# Fitting a minibinder to an aromatic helix on a DUF4442 protein

A tryptophan, set among phenylalanine, tyrosine and leucine side chains on a helix near the N-terminus, is the landmark of this site. The target is a DUF4442 domain-containing protein from a Gammaproteobacteria bacterium, and its partner is a 63-residue minibinder. Every structure and binding outcome here is computed, and none is measured.

Target sequence: MLPAGATLFSLFLGWYAPYSGTIRARLEALEPGFARVVLRDRRGVRNHLKSIHAIALINLGEIATGLAVLSTLPGNMRGIVLGLNAEYLKKARGKLTASAKFELPAKIDDNTPCQARTDIVDEAGEVVAIIRADWLIGYKKQL

Starting binder: DPLDKLDEDPEYPDVDAQFKAAYRKAKASGDADDLTDDEVIRLYRMAKQVVRNGFGDYAEDAV

At the outset, the binder's first helix lies against the target's Leu8, Leu11, Phe12 and Trp15. Its second helix runs across the target's Phe9 and Phe12 toward Leu70, where binder residues Gln49 and Asn53 hydrogen-bond to the target backbone. The following loop reaches the target strand carrying Ile80. This design is the current lead as we begin.

## 1. D31S+G56Q

If D31S+G56Q is engineered into the binder, the target is predicted to find it an essentially unchanged partner. Both positions lie in loops. Ser31 rests on the target's Thr7 as the aspartate did, suggesting that this contact needs no charge, and Gln56, like the glycine, finds no lasting partner. Neither edit is kept.

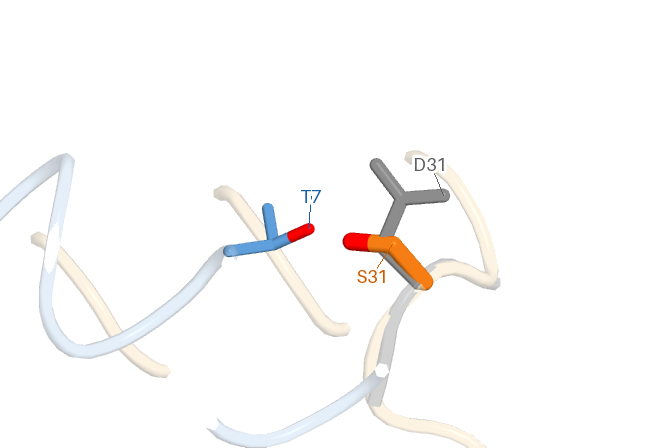
D31S beside the target's Thr7, with the old side chain gray, the new one orange and target residues blue. Each close-up shows one of several predicted models, with close polar atoms joined by dashes; the text counts only contacts that most of the models share.

## 2. D57S

Relative to the current lead, D57S gives an equivalent binder in the prediction. Asp57, in the C-terminal loop, only grazes the target's Ile80, and serine makes no consistent contact. There seems little to lose here in this design, and the aspartate stays.

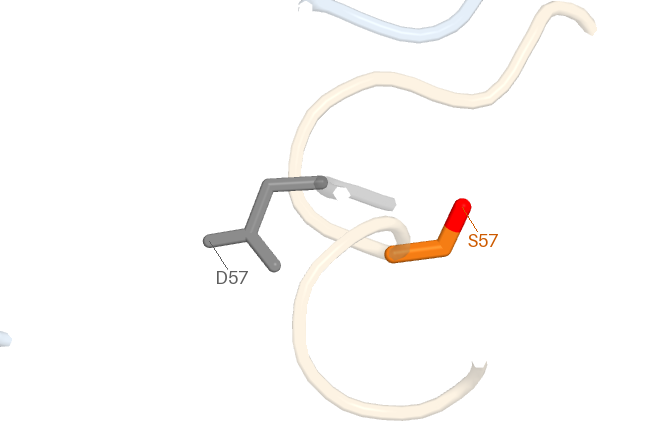
D57S, with the old binder laid onto the new pose and no target residue near enough to draw.

## 3. A32V

A32V has a roughly neutral influence on predicted binding. Ala32, in the loop between the helices, brushes the target's Ala4. The valine variant cannot be placed reliably on the target, so I would not interpret its contacts, and it is set aside.

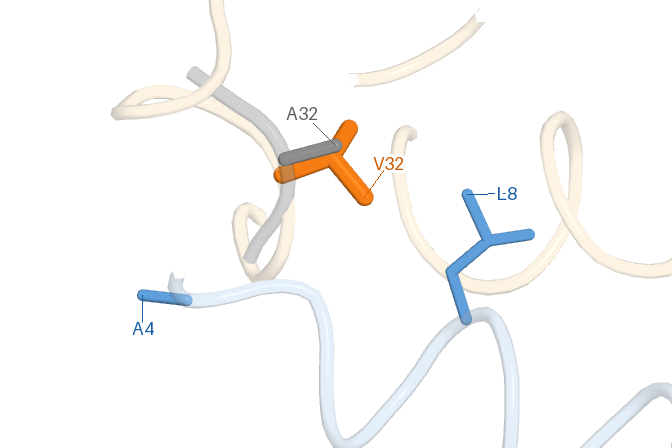
A32V near the target's Ala4 and Leu8.

## 4. A22L+N53F

Once A22L+N53F is introduced, the modelled interaction weakens. Ala22, on the first helix, sat against the target's Leu11, while Asn53, on the second, hydrogen-bonded to the backbone of the target's Leu70 and Leu73. Phenylalanine cannot make those side-chain bonds, and leucine may crowd position 22. With two edits and an uncertain pose, neither can be singled out. Both are dropped.

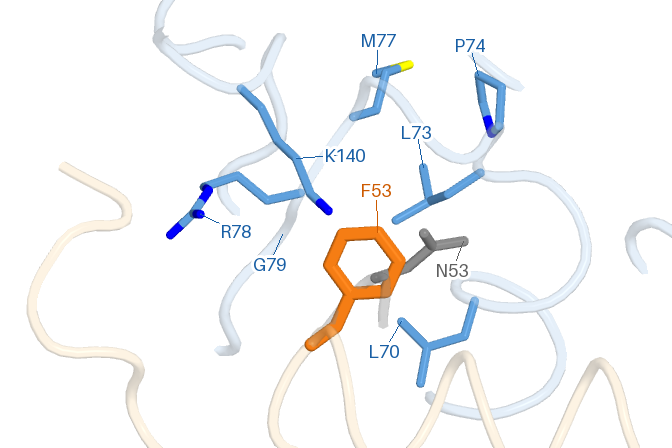
N53F among the target's Leu70, Leu73, Pro74 and Gly79.

## 5. A32V+L43R

With A32V+L43R, the binder is expected to bind about as before. Leu43, on the second helix, lightly touches the target's Gly5, Leu8 and Phe9. That nonpolar patch is an unlikely home for arginine, but the placement is too doubtful to show where it goes. The current lead stands.

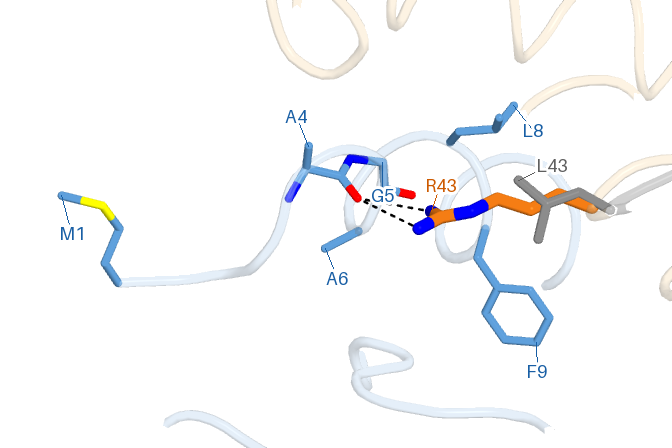
L43R facing the target's Gly5, Leu8 and Phe9.

## 6. F55Y

Given F55Y, the target should find the binder a comparable partner, by prediction. Phe55, in the C-terminal loop, leans on the target's Ile80, whereas tyrosine only skims its Tyr16 and Gly79. The added hydroxyl brings no evident benefit, and phenylalanine is retained.

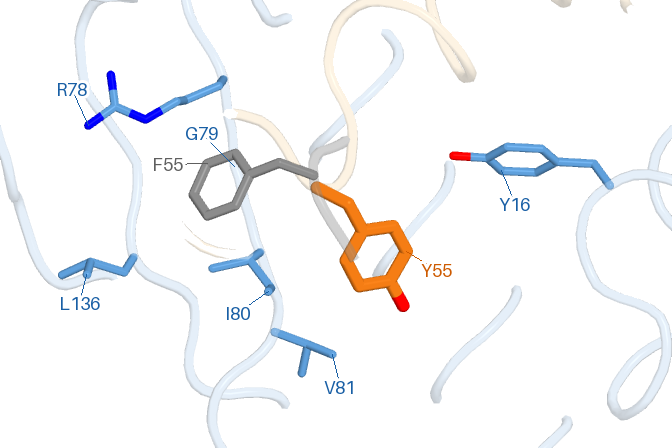
F55Y near the target's Tyr16, Gly79 and Ile80.

## 7. L43V

Relative to the current lead, L43V makes a far better predicted binder. Where leucine glanced off the target's Gly5, Leu8 and Phe9, valine sits firmly on them. The binder's Gln18, Leu35 and Glu39 also gain the target's Tyr16, Leu8 and Leu2, respectively, although its Asp14 leaves Trp15.

A glycine offers a patch of bare helix that a neighbor can approach closely. My inference is that the shorter side chain lets the second helix settle there. This variant becomes the current lead.

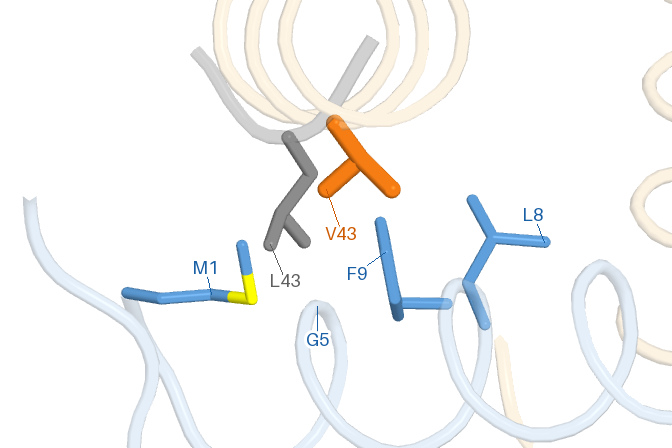
L43V against the target's Gly5, Leu8 and Phe9.

## 8. G56L

G56L disfavors binding in the model. Neither residue holds a contact from this loop position, and the binder's Asn53 loses its packing against the target's Leu70. Glutamine was tolerated here in an earlier pair, so glycine does not appear essential. The contacts leave the loss largely unexplained, and the edit is discarded.

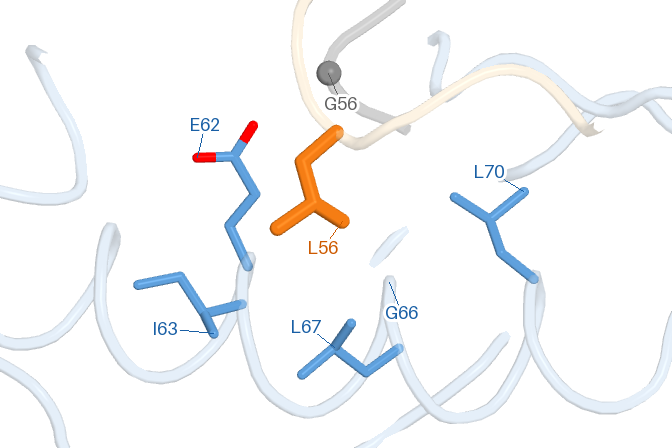
G56L near the target's Ile63, Leu67 and Leu70.

## 9. Q49F

Once Q49F is introduced, the predicted interaction weakens sharply. From the second helix, Gln49 hydrogen-bonds to the backbone of the target's Leu70, Ser71 and Leu73. Phenylalanine lies against Leu70 and Leu73 but cannot supply those bonds. The binder's Arg52 and Asn53 also lose their hydrogen bonds to the target's Lys140 and Leu73.

Backbone carbonyls at a helix end welcome donors, and added nonpolar contact seems a poor substitute. Gln49 stays.

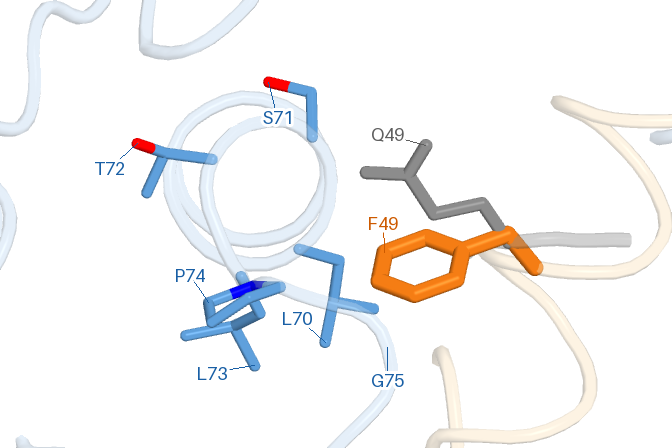
Q49F beside the target's Leu70, Ser71 and Leu73.

## 10. V51Y

V51Y is computed to make the binder bind much worse. Val51, on the second helix, nestles against the target's Phe12 and Tyr16. Tyrosine gives up Phe12 and reaches Trp15 instead, while the binder's Gln18 loses the target's Tyr16. The ring is probably too large for the space and disturbs its neighbors, so valine is kept.

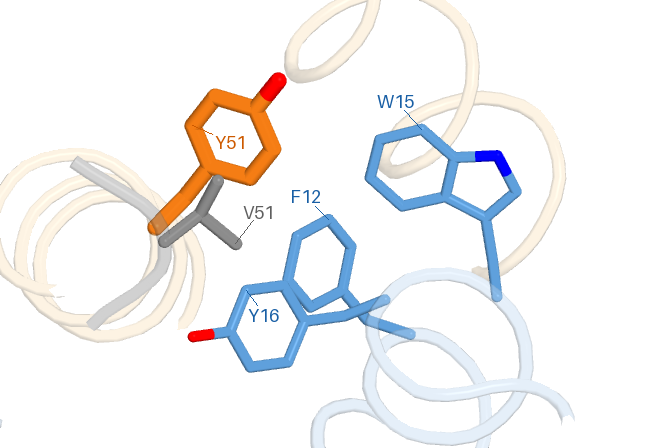
V51Y among the target's Phe12, Trp15 and Tyr16.

## 11. Q18A

If Q18A is built in, the target is predicted to find the binder a tighter partner. Gln18, on the first helix, contacts the target's Phe12 and Tyr16; alanine keeps both and adds Trp15. Farther off, the binder's Glu60 forms a salt bridge with the target's Arg78. A methyl group plausibly suits this aromatic cluster better than a long polar side chain, and alanine favors helices too. The edit joins L43V in the current lead.

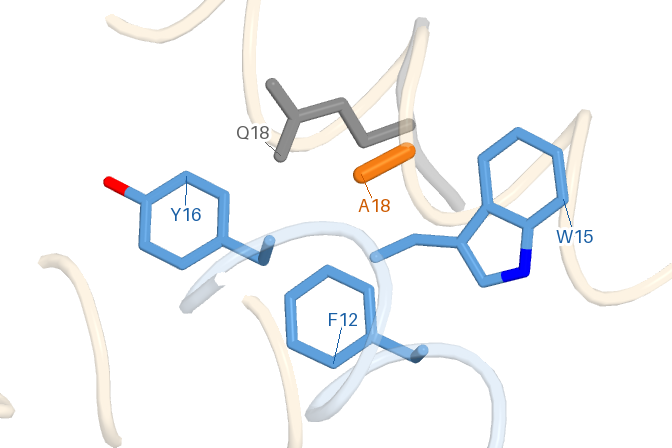
Q18A against the target's Phe12, Trp15 and Tyr16.

## 12. R52Q

Compared with the current lead, R52Q yields an equivalent predicted binder. This second-helix residue hydrogen-bonds to the target's Lys140 through its own backbone, which glutamine does equally well. The side chain appears to matter little, and Arg52 remains.

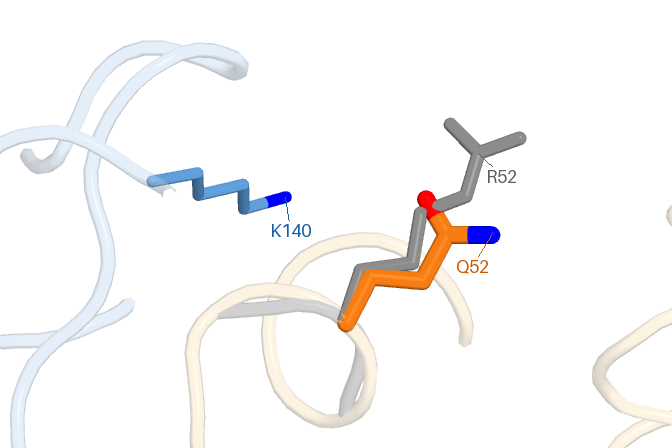
R52Q beside the target's Lys140.

## 13. F19L

F19L strongly disfavors modelled binding. Leucine still touches the target's Leu8 and Phe12 from the first helix, but the surroundings shift. The binder's Tyr23, Ala47 and Val51 lose the target's Leu8, Phe9 and Phe12, respectively, and new contacts from its Glu39 and Val40 do not compensate. The phenyl ring probably helps hold both binder helices in position, and it is retained.

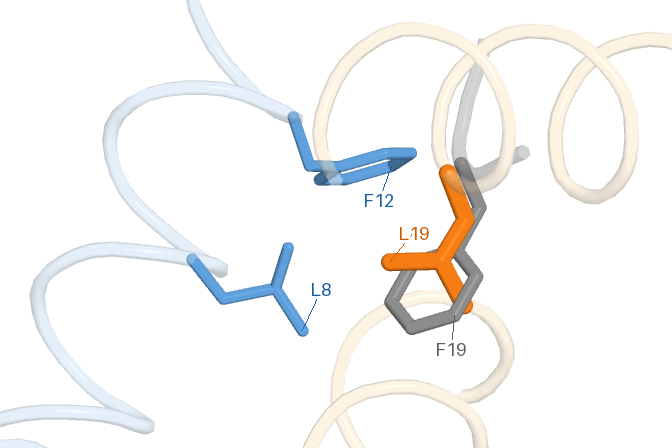
F19L against the target's Leu8 and Phe12.

## 14. R52S+N53R

Once R52S+N53R is introduced, the predicted interaction persists at about the same strength. Ser52 preserves the backbone bond to the target's Lys140. Arg53 keeps the asparagine's hydrogen bonds to the target's Leu73 and Gly79 and adds one to the Pro74 backbone, but it brings positive charge close to Lys140. These effects may cancel, and the pair is not adopted.

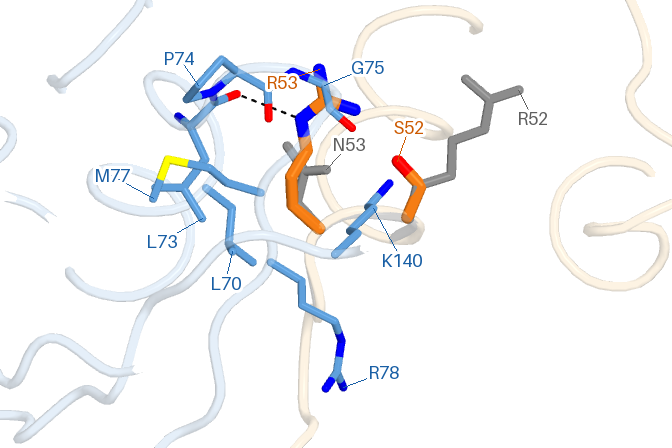
R52S+N53R near the target's Leu73, Pro74 and Lys140.

## 15. Y58F

Y58F is expected to make the binder bind worse. In the current lead, Tyr58 rests on the target's Val81, whereas phenylalanine moves to Ile80. The binder's Asp57 loses both Ile80 and the salt bridge it has by now formed with the target's Arg78, and its Phe55 leaves Leu67. Removing the hydroxyl seems to reposition the loop, though the contacts do not show why. Tyr58 stays.

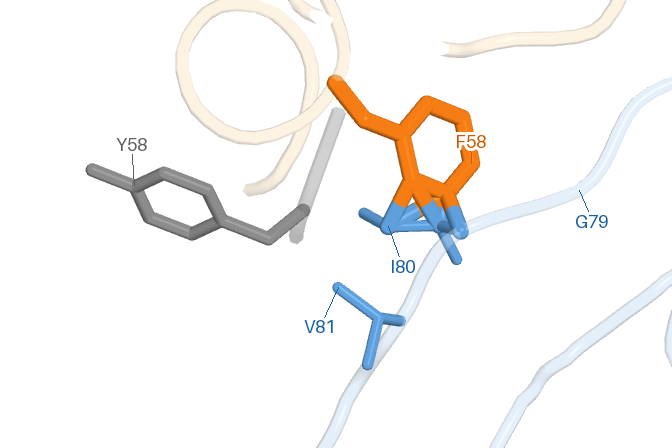
Y58F near the target's Gly79, Ile80 and Val81, with the old binder laid onto the new pose.

## 16. K25Q+N53R

With K25Q+N53R engineered in, the target is predicted to find the binder a tighter partner. Lys25, on the first helix, hardly reached the target's Trp15; glutamine hydrogen-bonds to it and lies against Leu11. Arg53 again bonds to the target backbone at Leu73 and Pro74, this time without the close approach to Lys140. Since N53R appeared earlier in a neutral pair, it is tempting to credit Gln25, but neither edit is tested alone. Both enter the current lead.

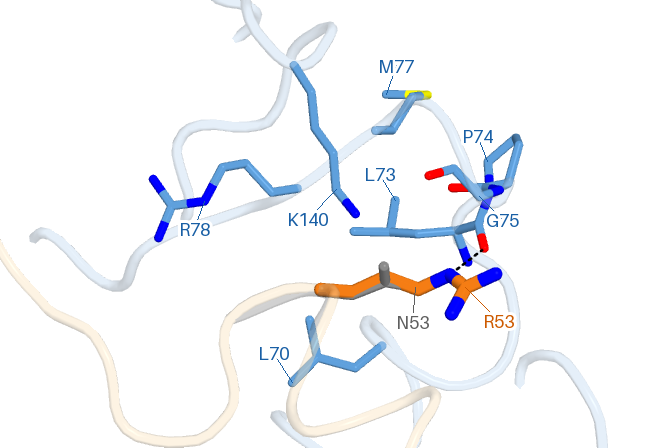
N53R beside the target's Leu73, Pro74 and Gly75.

## 17. R53K

Relative to the current lead, R53K gives an equivalent binder in the model. Lysine hydrogen-bonds to the target backbone at Leu70 and Leu73, where arginine used Leu73 and Pro74, and the main-chain bond to Gly79 persists. Either donor seems to serve, and arginine is kept.

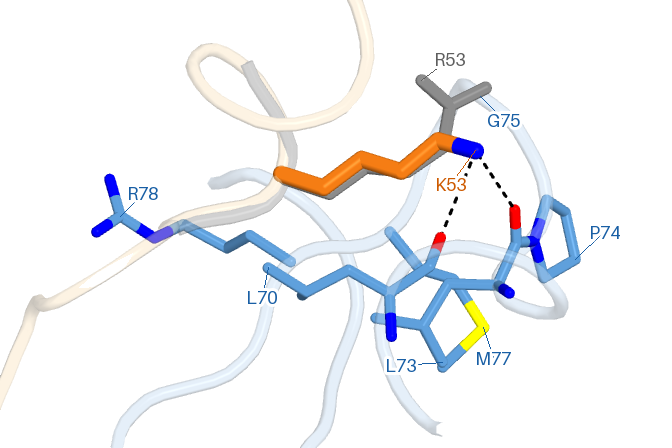
R53K among the target's Leu70, Leu73 and Pro74.

## What this target wants

The best design carries Q18A+K25Q+L43V+N53R. It is predicted to bind far better than the starting design, with a confidently modelled interface.

Final binder: DPLDKLDEDPEYPDVDAAFKAAYRQAKASGDADDLTDDEVIRVYRMAKQVVRRGFGDYAEDAV

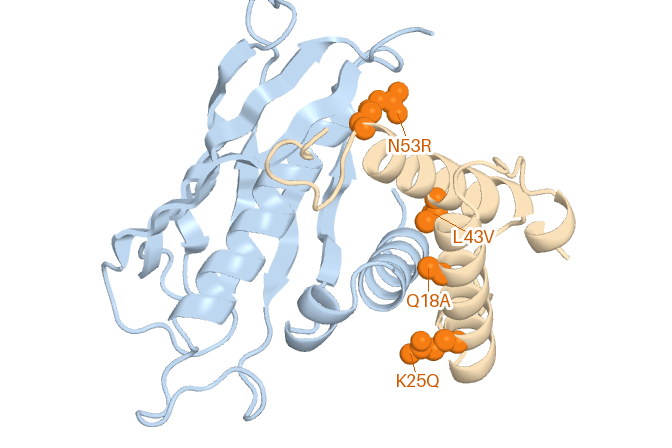
The final complex, with the target pale blue, the binder pale orange and side chains that differ from the start as orange spheres.

Along the target's aromatic helix, the predictions favor compact nonpolar side chains around a larger ring. That means valine at binder position 43 over Gly5, Leu8 and Phe9, alanine at 18 against Phe12, Trp15 and Tyr16, and valine at 51, with phenylalanine at 19 on Leu8 and Phe12. Glutamine at 25 offers Trp15 a polar partner, though its separate contribution is unknown.

At the target's exposed backbone from Leu70 to Pro74, they favor hydrogen-bond donors: glutamine at binder position 49, and asparagine, arginine or lysine at 53. In the final model, the binder's loop completes the interface, with Phe55 on the target's Leu13, Tyr16, Leu67 and Leu70, Asp57 paired with Arg78, and Tyr58 on Val81. Binder positions 31 and 52 appear permissive.

The predictions argue most strongly against phenylalanine at binder position 49, tyrosine at 51 and leucine at 19. They also disfavor leucine at 56, phenylalanine at 58 and the combination A22L+N53F. Overall, they favor nonpolar side chains sized to the available space, and polar ones where the target's backbone is exposed.